# A nanobody against Endonuclease V, replacement by replacement

A histidine projects from a helix of the target, Endonuclease V from an unclassified Caudoviricetes phage, and all three binding loops of the starting nanobody converge on it. Its ring offers both a flat face for packing and nitrogens for hydrogen bonding.

The target sequence: MTRINLVPPSELHDKHLRAEYFELPRVFTAVGKLVLKGRTPQHYAHFKEYRFGHGHVSFFYTRLNFLQTRFSLLVHELISRGVNVNRYSIVNSEIPFEWYGVWTPTQQDIDLSRSRINERLEQMGVL

The starting nanobody: EVQLVESGGGLVQPGGSLTLSCAASGFTVRTYFMAWYRQAPGKKRELVAGITTNGGTFYMDSVKGRFTISRDNAKNSVYLQMNSLRAEDTAVYYCAAYDVRSATGSEYWGQGTLVTVSS

A model of the two together, with the target as the first chain:
Amino acid sequence: MTRINLVPPSELHDKHLRAEYFELPRVFTAVGKLVLKGRTPQHYAHFKEYRFGHGHVSFFYTRLNFLQTRFSLLVHELISRGVNVNRYSIVNSEIPFEWYGVWTPTQQDIDLSRSRINERLEQMGVL
Amino acid sequence: EVQLVESGGGLVQPGGSLTLSCAASGFTVRTYFMAWYRQAPGKKRELVAGITTNGGTFYMDSVKGRFTISRDNAKNSVYLQMNSLRAEDTAVYYCAAYDVRSATGSEYWGQGTLVTVSS
């Protein structure tokens, strides 16, 4: 299950940081498969909101520039914590430029992400 | 206004060396994740090297041992020392900066400097 957080990676517990790092590239793999099936960004234009559950990953299919930046921040944090990583960037030559949209989260989006992260920490007994 | 200005590119023979510079203004390089990317003709831009806010460095495999990234906080600049240059290192080199303190990151790019390695 792929989950993209909207807090600075420095705020993430090690488990959540590593999970996002390993899962985020799966979005690029998924878009690559959609491209091979003849899909275009317009097919996914109706995913307009950051949310959890259904549509969470699909929202990002057309916002790959945001995800590339997010991935760079995850790499930075992992290396800063002394974690060895095998992937430093995401390269997918099969995905056309039109899928690499930018996006600026609203404060409501960030609050939703932080609320979900706090729920996970409570379930782990950290909070 | 944030600006990144690359310099130091040029024509060099295989086996030669160049030092690229990236001068930053509008922010302090000490608090940003700084990286070098390159783009060869007809290819996608690729990460070459990065330096974290606490000094950790990393490199793509093909340049490891030949390239060194460094940061000079007093000059607000980042450098890429390129040794043992090869024809496949020919590209436009870009400096990039990422604000690690933001929730989602802000990224900034320079205009690039051309490095040509030919015999």

Numbering runs sequentially along each chain and follows no antibody scheme. The histidine is target H76, and the binder meets it with F33 in CDR1, T52 and T53 in CDR2, and V100 in CDR3. CDR3 also reaches target T69, R70, S72 and L73 along the helix, and V7, P8 and P105 in nearby loops. The binder's framework residues K44 and L47 lie against the target loop that includes Y88 and S93.

Every structure and outcome here comes from computation, and none is measured. Each trial alters the incumbent, the best design so far, and is judged against it.

## Trial 1: T52D

The T52D variant is predicted to associate with the target far less readily than the incumbent. Binder T52 rests against target H76 and I79, whereas the aspartate variant cannot be placed reliably. A likely reason is the cost of stripping water from a charged group beside the hydrophobic I79. The starting design stays.

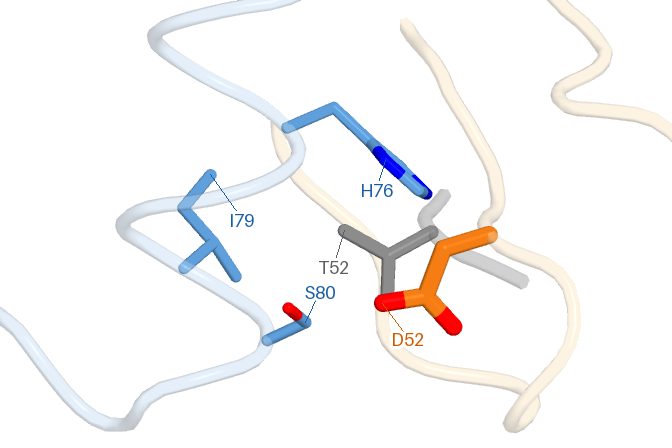
T52D beside target H76, I79 and S80, with the old side chain gray, the new one orange and target residues blue. Throughout, dashed lines are the polar contacts of just the one model drawn; the text counts only contacts that most of the models share.

## Trial 2: D99A

Predicted affinity for the D99A variant goes down. Binder D99 only grazes target L73, yet with alanine the binding arrangement becomes uncertain. So faint a contact does not explain the loss, and the acidic side chain may instead support the shape of CDR3. D99 is retained.

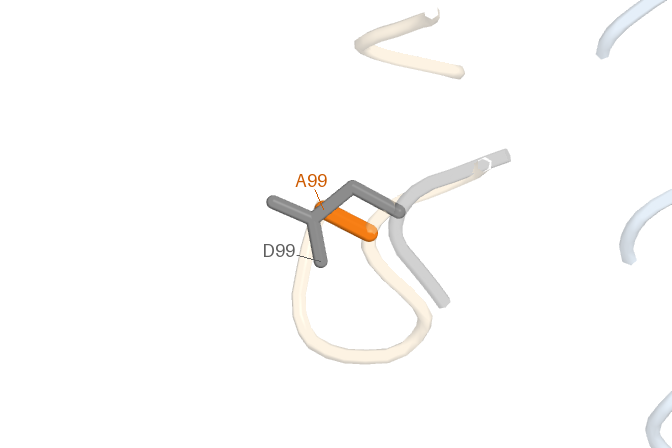
D99A in the binder, with no target residue near enough to be drawn.

## Trial 3: E107S

Modelled binding after E107S is stronger. In CDR3, the glutamate hydrogen-bonds to target T69, which the shorter serine scarcely reaches. Binder N54 also loses its packing and hydrogen bond with target S80. These losses do not account for a gain, though removing a flexible, charged side chain from the interface might. E107S is carried forward.

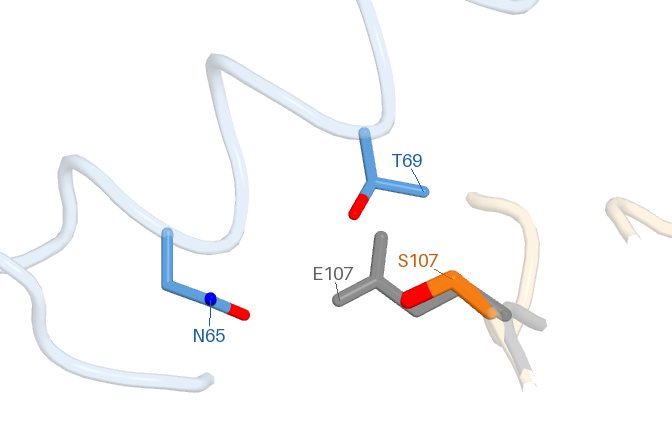
E107S near target N65 and T69.

## Trial 4: S102T

Put simply, S102T is expected to leave this binder sticking about as tightly as before. This CDR3 serine brushes target P8 and L73, and threonine adds only a glancing touch on P9. Binder A103 trades target P8 and I110 for L6, while binder F58 picks up target V75. The shifts appear to balance, and the incumbent stays.

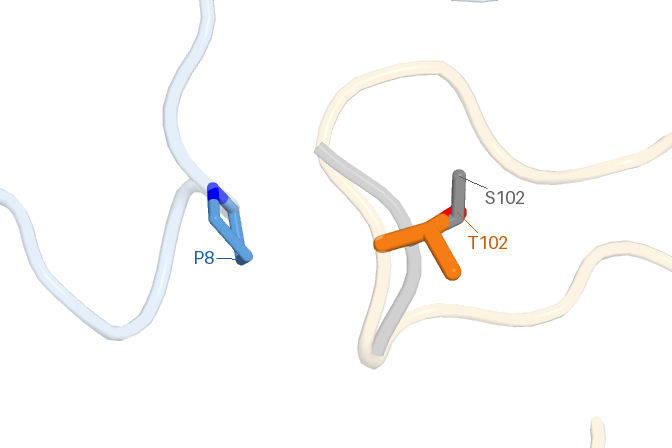
S102T next to target P8.

## Trial 5: R30S and F33Y

Introduced together, R30S and F33Y improve the computed affinity. Binder position 30 has no lasting contact with the target as either arginine or serine. At 33, tyrosine lies against target S72 and H76 as phenylalanine does, keeping the ring and adding a hydroxyl that may suit these polar neighbours. The contacts do not reveal which replacement helps, and both enter the incumbent.

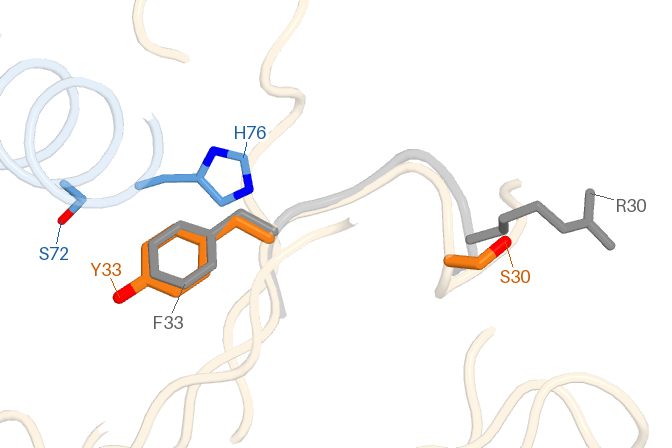
F33Y and R30S, with target S72 and H76.

## Trial 6: T52V

The T52V variant is predicted to associate more readily than the incumbent. Valine has nearly the shape of threonine, with a methyl in place of the hydroxyl, and it keeps the contacts with target H76 and I79. A nonpolar group probably suits the isoleucine better. In the binder framework, M60 gains packing against target Y88, and K44 loses a hydrogen bond to the backbone of target I95. T52V is kept.

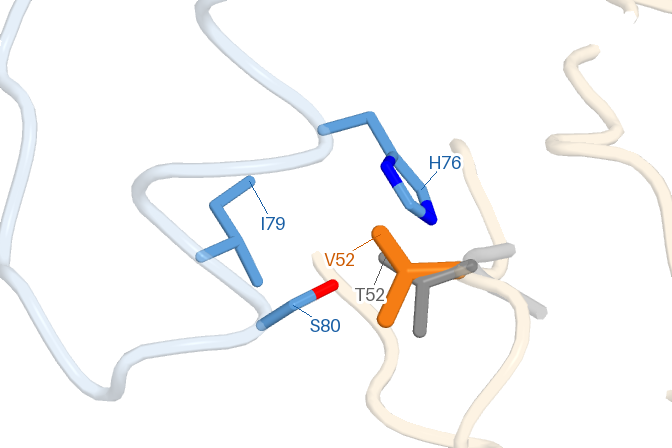
T52V among target H76, I79 and S80.

## Trial 7: V52I and Y98R

Predicted affinity for the variant with V52I and Y98R drops sharply. Isoleucine keeps target H76 and I79 and extends to S80. Arginine, like the tyrosine it replaces, lies against target T69 and S72, and it adds a hydrogen bond to S72. Binder A103, meanwhile, loses target I110.

Added contacts are no guarantee of a better interface. Crowding at 52 or the exchange of a ring for a charge at 98 could be responsible, but the two cannot be separated here. Neither replacement is kept.

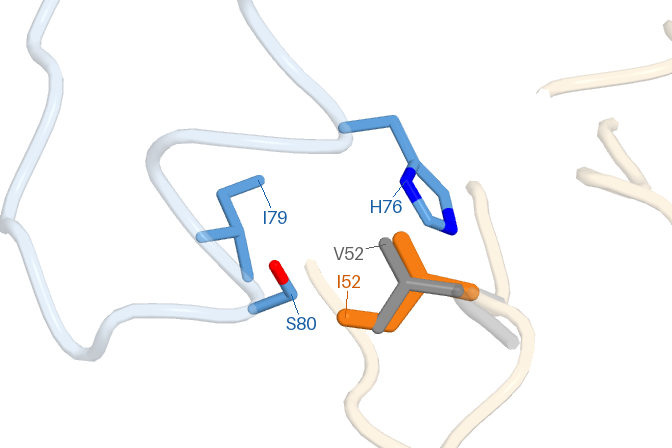
V52I with target H76, I79 and S80.

## Trial 8: A103V

Computed binding after A103V is about the same. Binder A103 nestles against target V7, P8 and I110 and makes a backbone hydrogen bond to target R70. Valine adds target L6 but gives up that bond, while binder K44 regains its bond to target I95. Gains and losses plausibly cancel, and alanine stays.

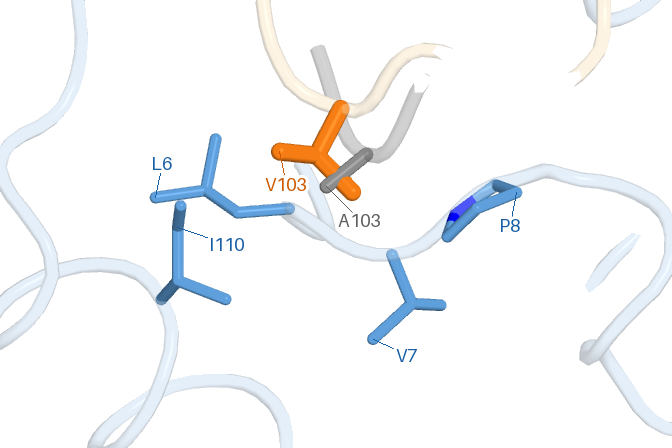
A103V beside target L6, V7, P8 and I110.

## Trial 9: T104I

With T104I, the binder is expected to hold the target much as before. Binder T104 contacts target F66 and P105, and isoleucine keeps only P105. The larger hydrophobic side chain brings no evident benefit at this point in CDR3, so the incumbent stands.

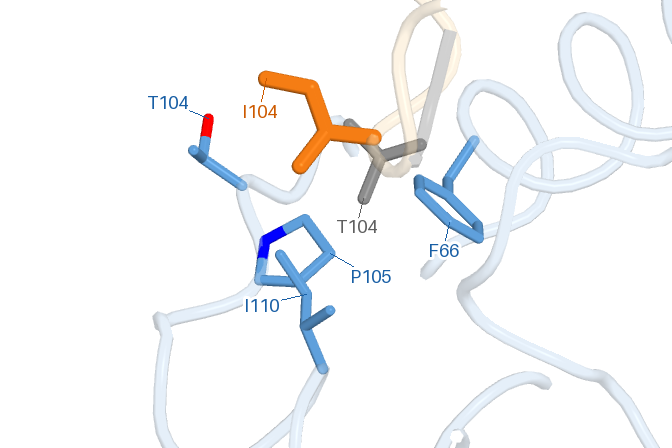
Binder T104I with the target's F66, T104, P105 and I110.

## Trial 10: D99E

Introduced into the binder, D99E roughly conserves the predicted affinity. Glutamate, like aspartate, only skims target L73. Set beside the loss with alanine, this suggests that an acidic group is useful here and that its exact reach matters less. The incumbent keeps D99.

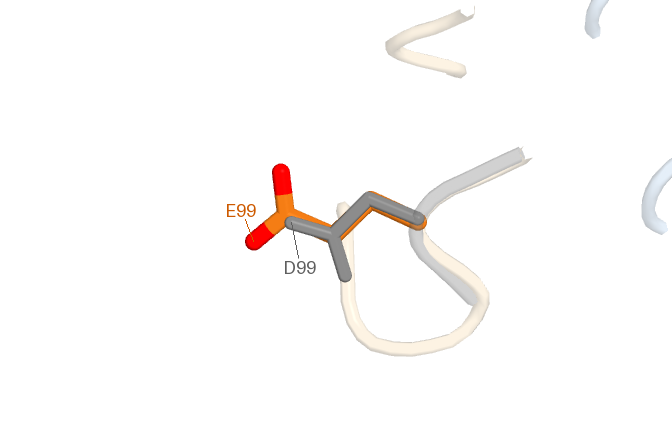
D99E in the binder, with no target residue within drawing range.

## Trial 11: T104V

The T104V variant is modelled to associate about as readily as the incumbent. Valine holds on to target P105 and loses F66, just as isoleucine does, so the F66 contact seems dispensable. The same hydroxyl-to-methyl exchange helps at binder position 52, a reminder that its value depends on the surroundings. Threonine stays.

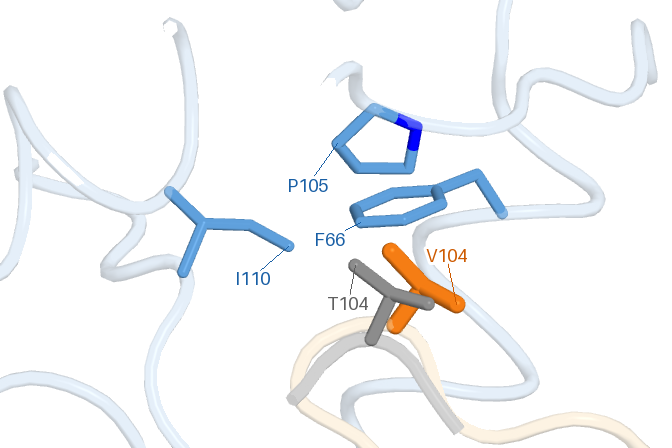
T104V near target F66, P105 and I110.

## Trial 12: A103N

Predicted affinity for the A103N variant stays about level. Asparagine preserves the contacts with target P8 and I110 and the backbone hydrogen bond to R70, but lets go of V7. This position apparently accepts a modestly larger neutral side chain, polar or not. The incumbent is unchanged.

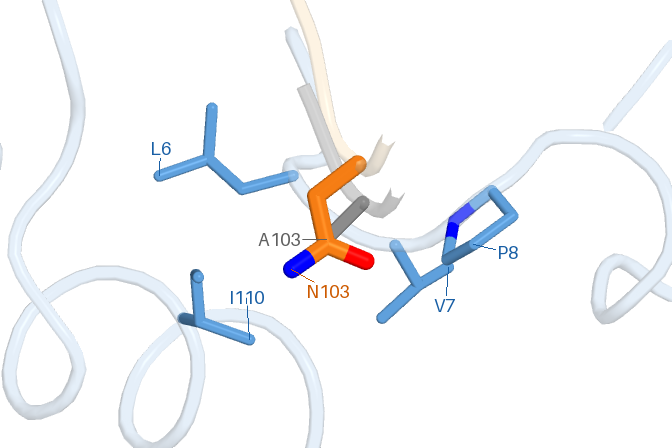
A103N with target L6, V7, P8 and I110.

## Trial 13: A103E and G105L

Modelled binding after A103E and G105L is weaker. Glutamate forms a salt bridge with target R114, but it also approaches the like-charged target E11 and loses alanine's V7 contact and backbone bond to R70. Where binder G105 hardly meets target T69 and L73, leucine presses against F66, R70 and L73.

The effects spread. Binder Y37 gains a hydrogen bond to target S72, binder Y98 reaches target L73, and binder M60 leaves target Y88. Binder T104 shifts from target P105 to the target's own T104. Charge repulsion or the loss of a small, flexible glycine could outweigh the new contacts, though neither is tested alone. Both replacements are dropped.

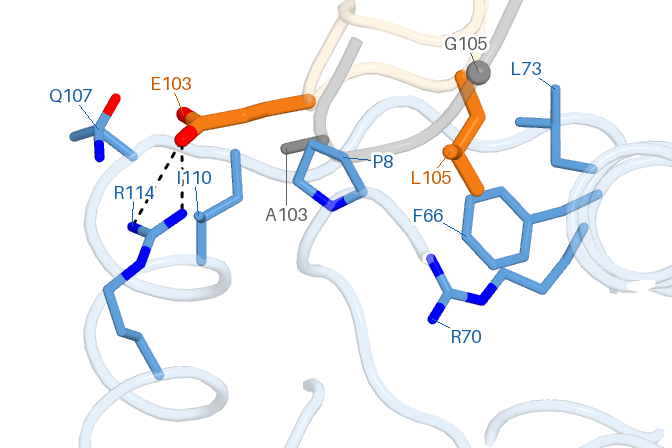
A103E and G105L amid target P8, F66, R70, L73, Q107, I110 and R114.

## Trial 14: Y33N

Y33N is predicted to make the binder stick far less tightly. Tyrosine covers target S72 and H76, and with asparagine no dependable placement emerges. Since phenylalanine makes the same contacts as tyrosine, the broad aromatic ring is probably what is missed. Y33 stays.

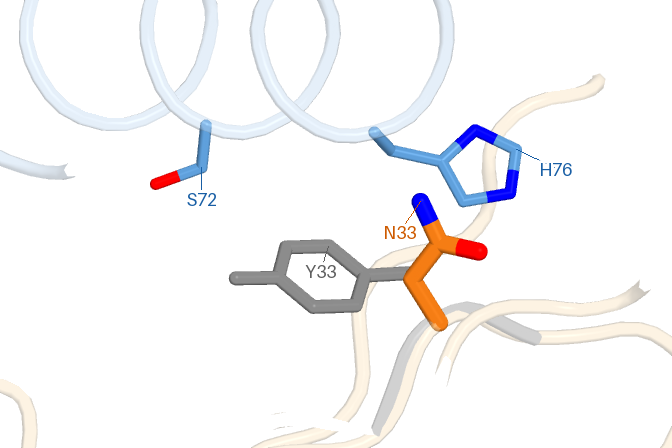
Y33N laid onto the earlier design's pose, with target S72 and H76.

## Trial 15: Y33T and V52L

Together, Y33T and V52L severely compromise the computed affinity. In the incumbent both positions touch target H76, with target S72 beside binder Y33 and target I79 beside binder V52. The variant's placement is too uncertain to assign contacts. Losing the ring could be enough, as Y33N suggests, but leucine may also fit poorly. Neither is carried forward.

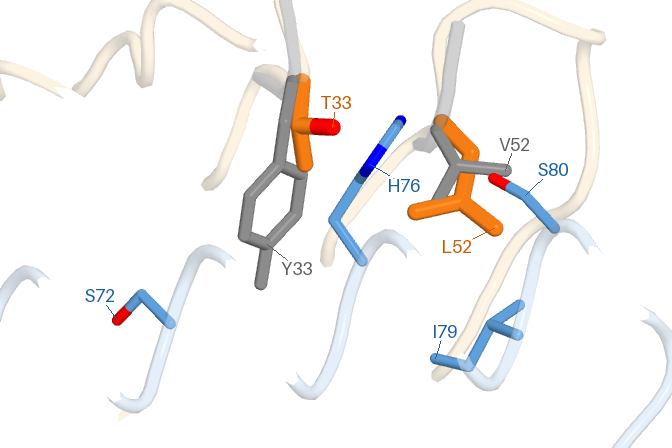
Y33T and V52L laid onto the earlier design's pose, with target S72, H76, I79 and S80.

## Trial 16: N54L

The N54L variant is expected to associate far less readily than the incumbent. Both side chains make only marginal contact with target S80, which leaves the result unexplained locally. Farther off, binder L47 loses target S89 and binder M60 loses target Y88. Asparagine often stabilizes tight turns, so leucine may distort CDR2 and change how the nanobody sits. N54 stays.

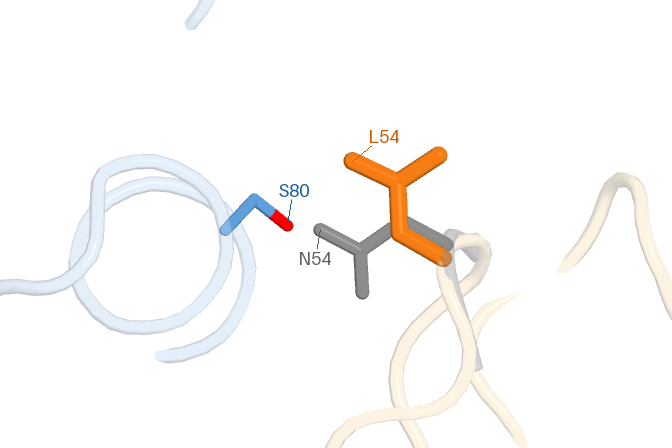
N54L next to target S80.

## The design with R30S, F33Y, T52V and E107S

The best design overall is the incumbent established in trial 6. It is predicted to bind far better than the starting nanobody, and its interface is modelled with confidence.

Its sequence: EVQLVESGGGLVQPGGSLTLSCAASGFTVSTYYMAWYRQAPGKKRELVAGIVTNGGTFYMDSVKGRFTISRDNAKNSVYLQMNSLRAEDTAVYYCAAYDVRSATGSSYWGQGTLVTVSS

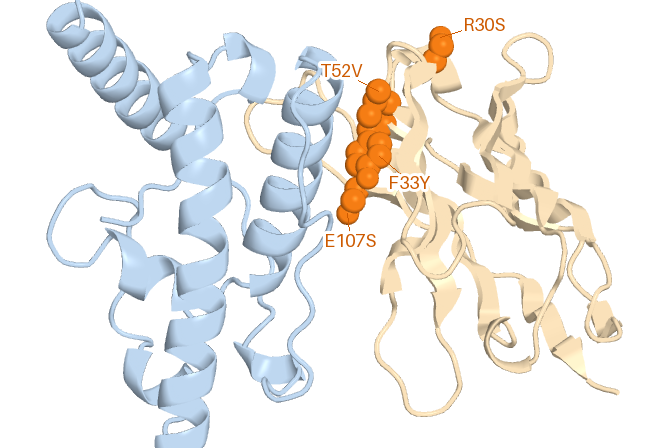
The whole final complex, with the target pale blue, the binder pale orange and the side chains that differ from the start as orange spheres.

## What this target wants from a binder

The predictions favor a close, uncharged fit around target H76. The binder supplies an aromatic ring at 33, a compact nonpolar valine at 52, hydrogen bonds from T53 and packing from V100. On one flank, binder L47, F58 and M60 gather around target Y88. On the other, binder Y98 covers target T69 and S72, and binder A103 meets target V7, P8, R70 and I110.

They also favor serine over glutamate at binder position 107, asparagine at 54 and an acidic residue at 99, although these residues hardly contact the target. Binder positions 102 to 104 tolerate the neutral replacements tried, with no clear gain.

The replacements to avoid, by these predictions, are aspartate at 52, a small nonaromatic residue at 33, leucine at 54 and alanine at 99. Larger side chains at 52, arginine at 98, glutamate at 103 and leucine at 105 also deserve caution, though each is tested only as part of a pair.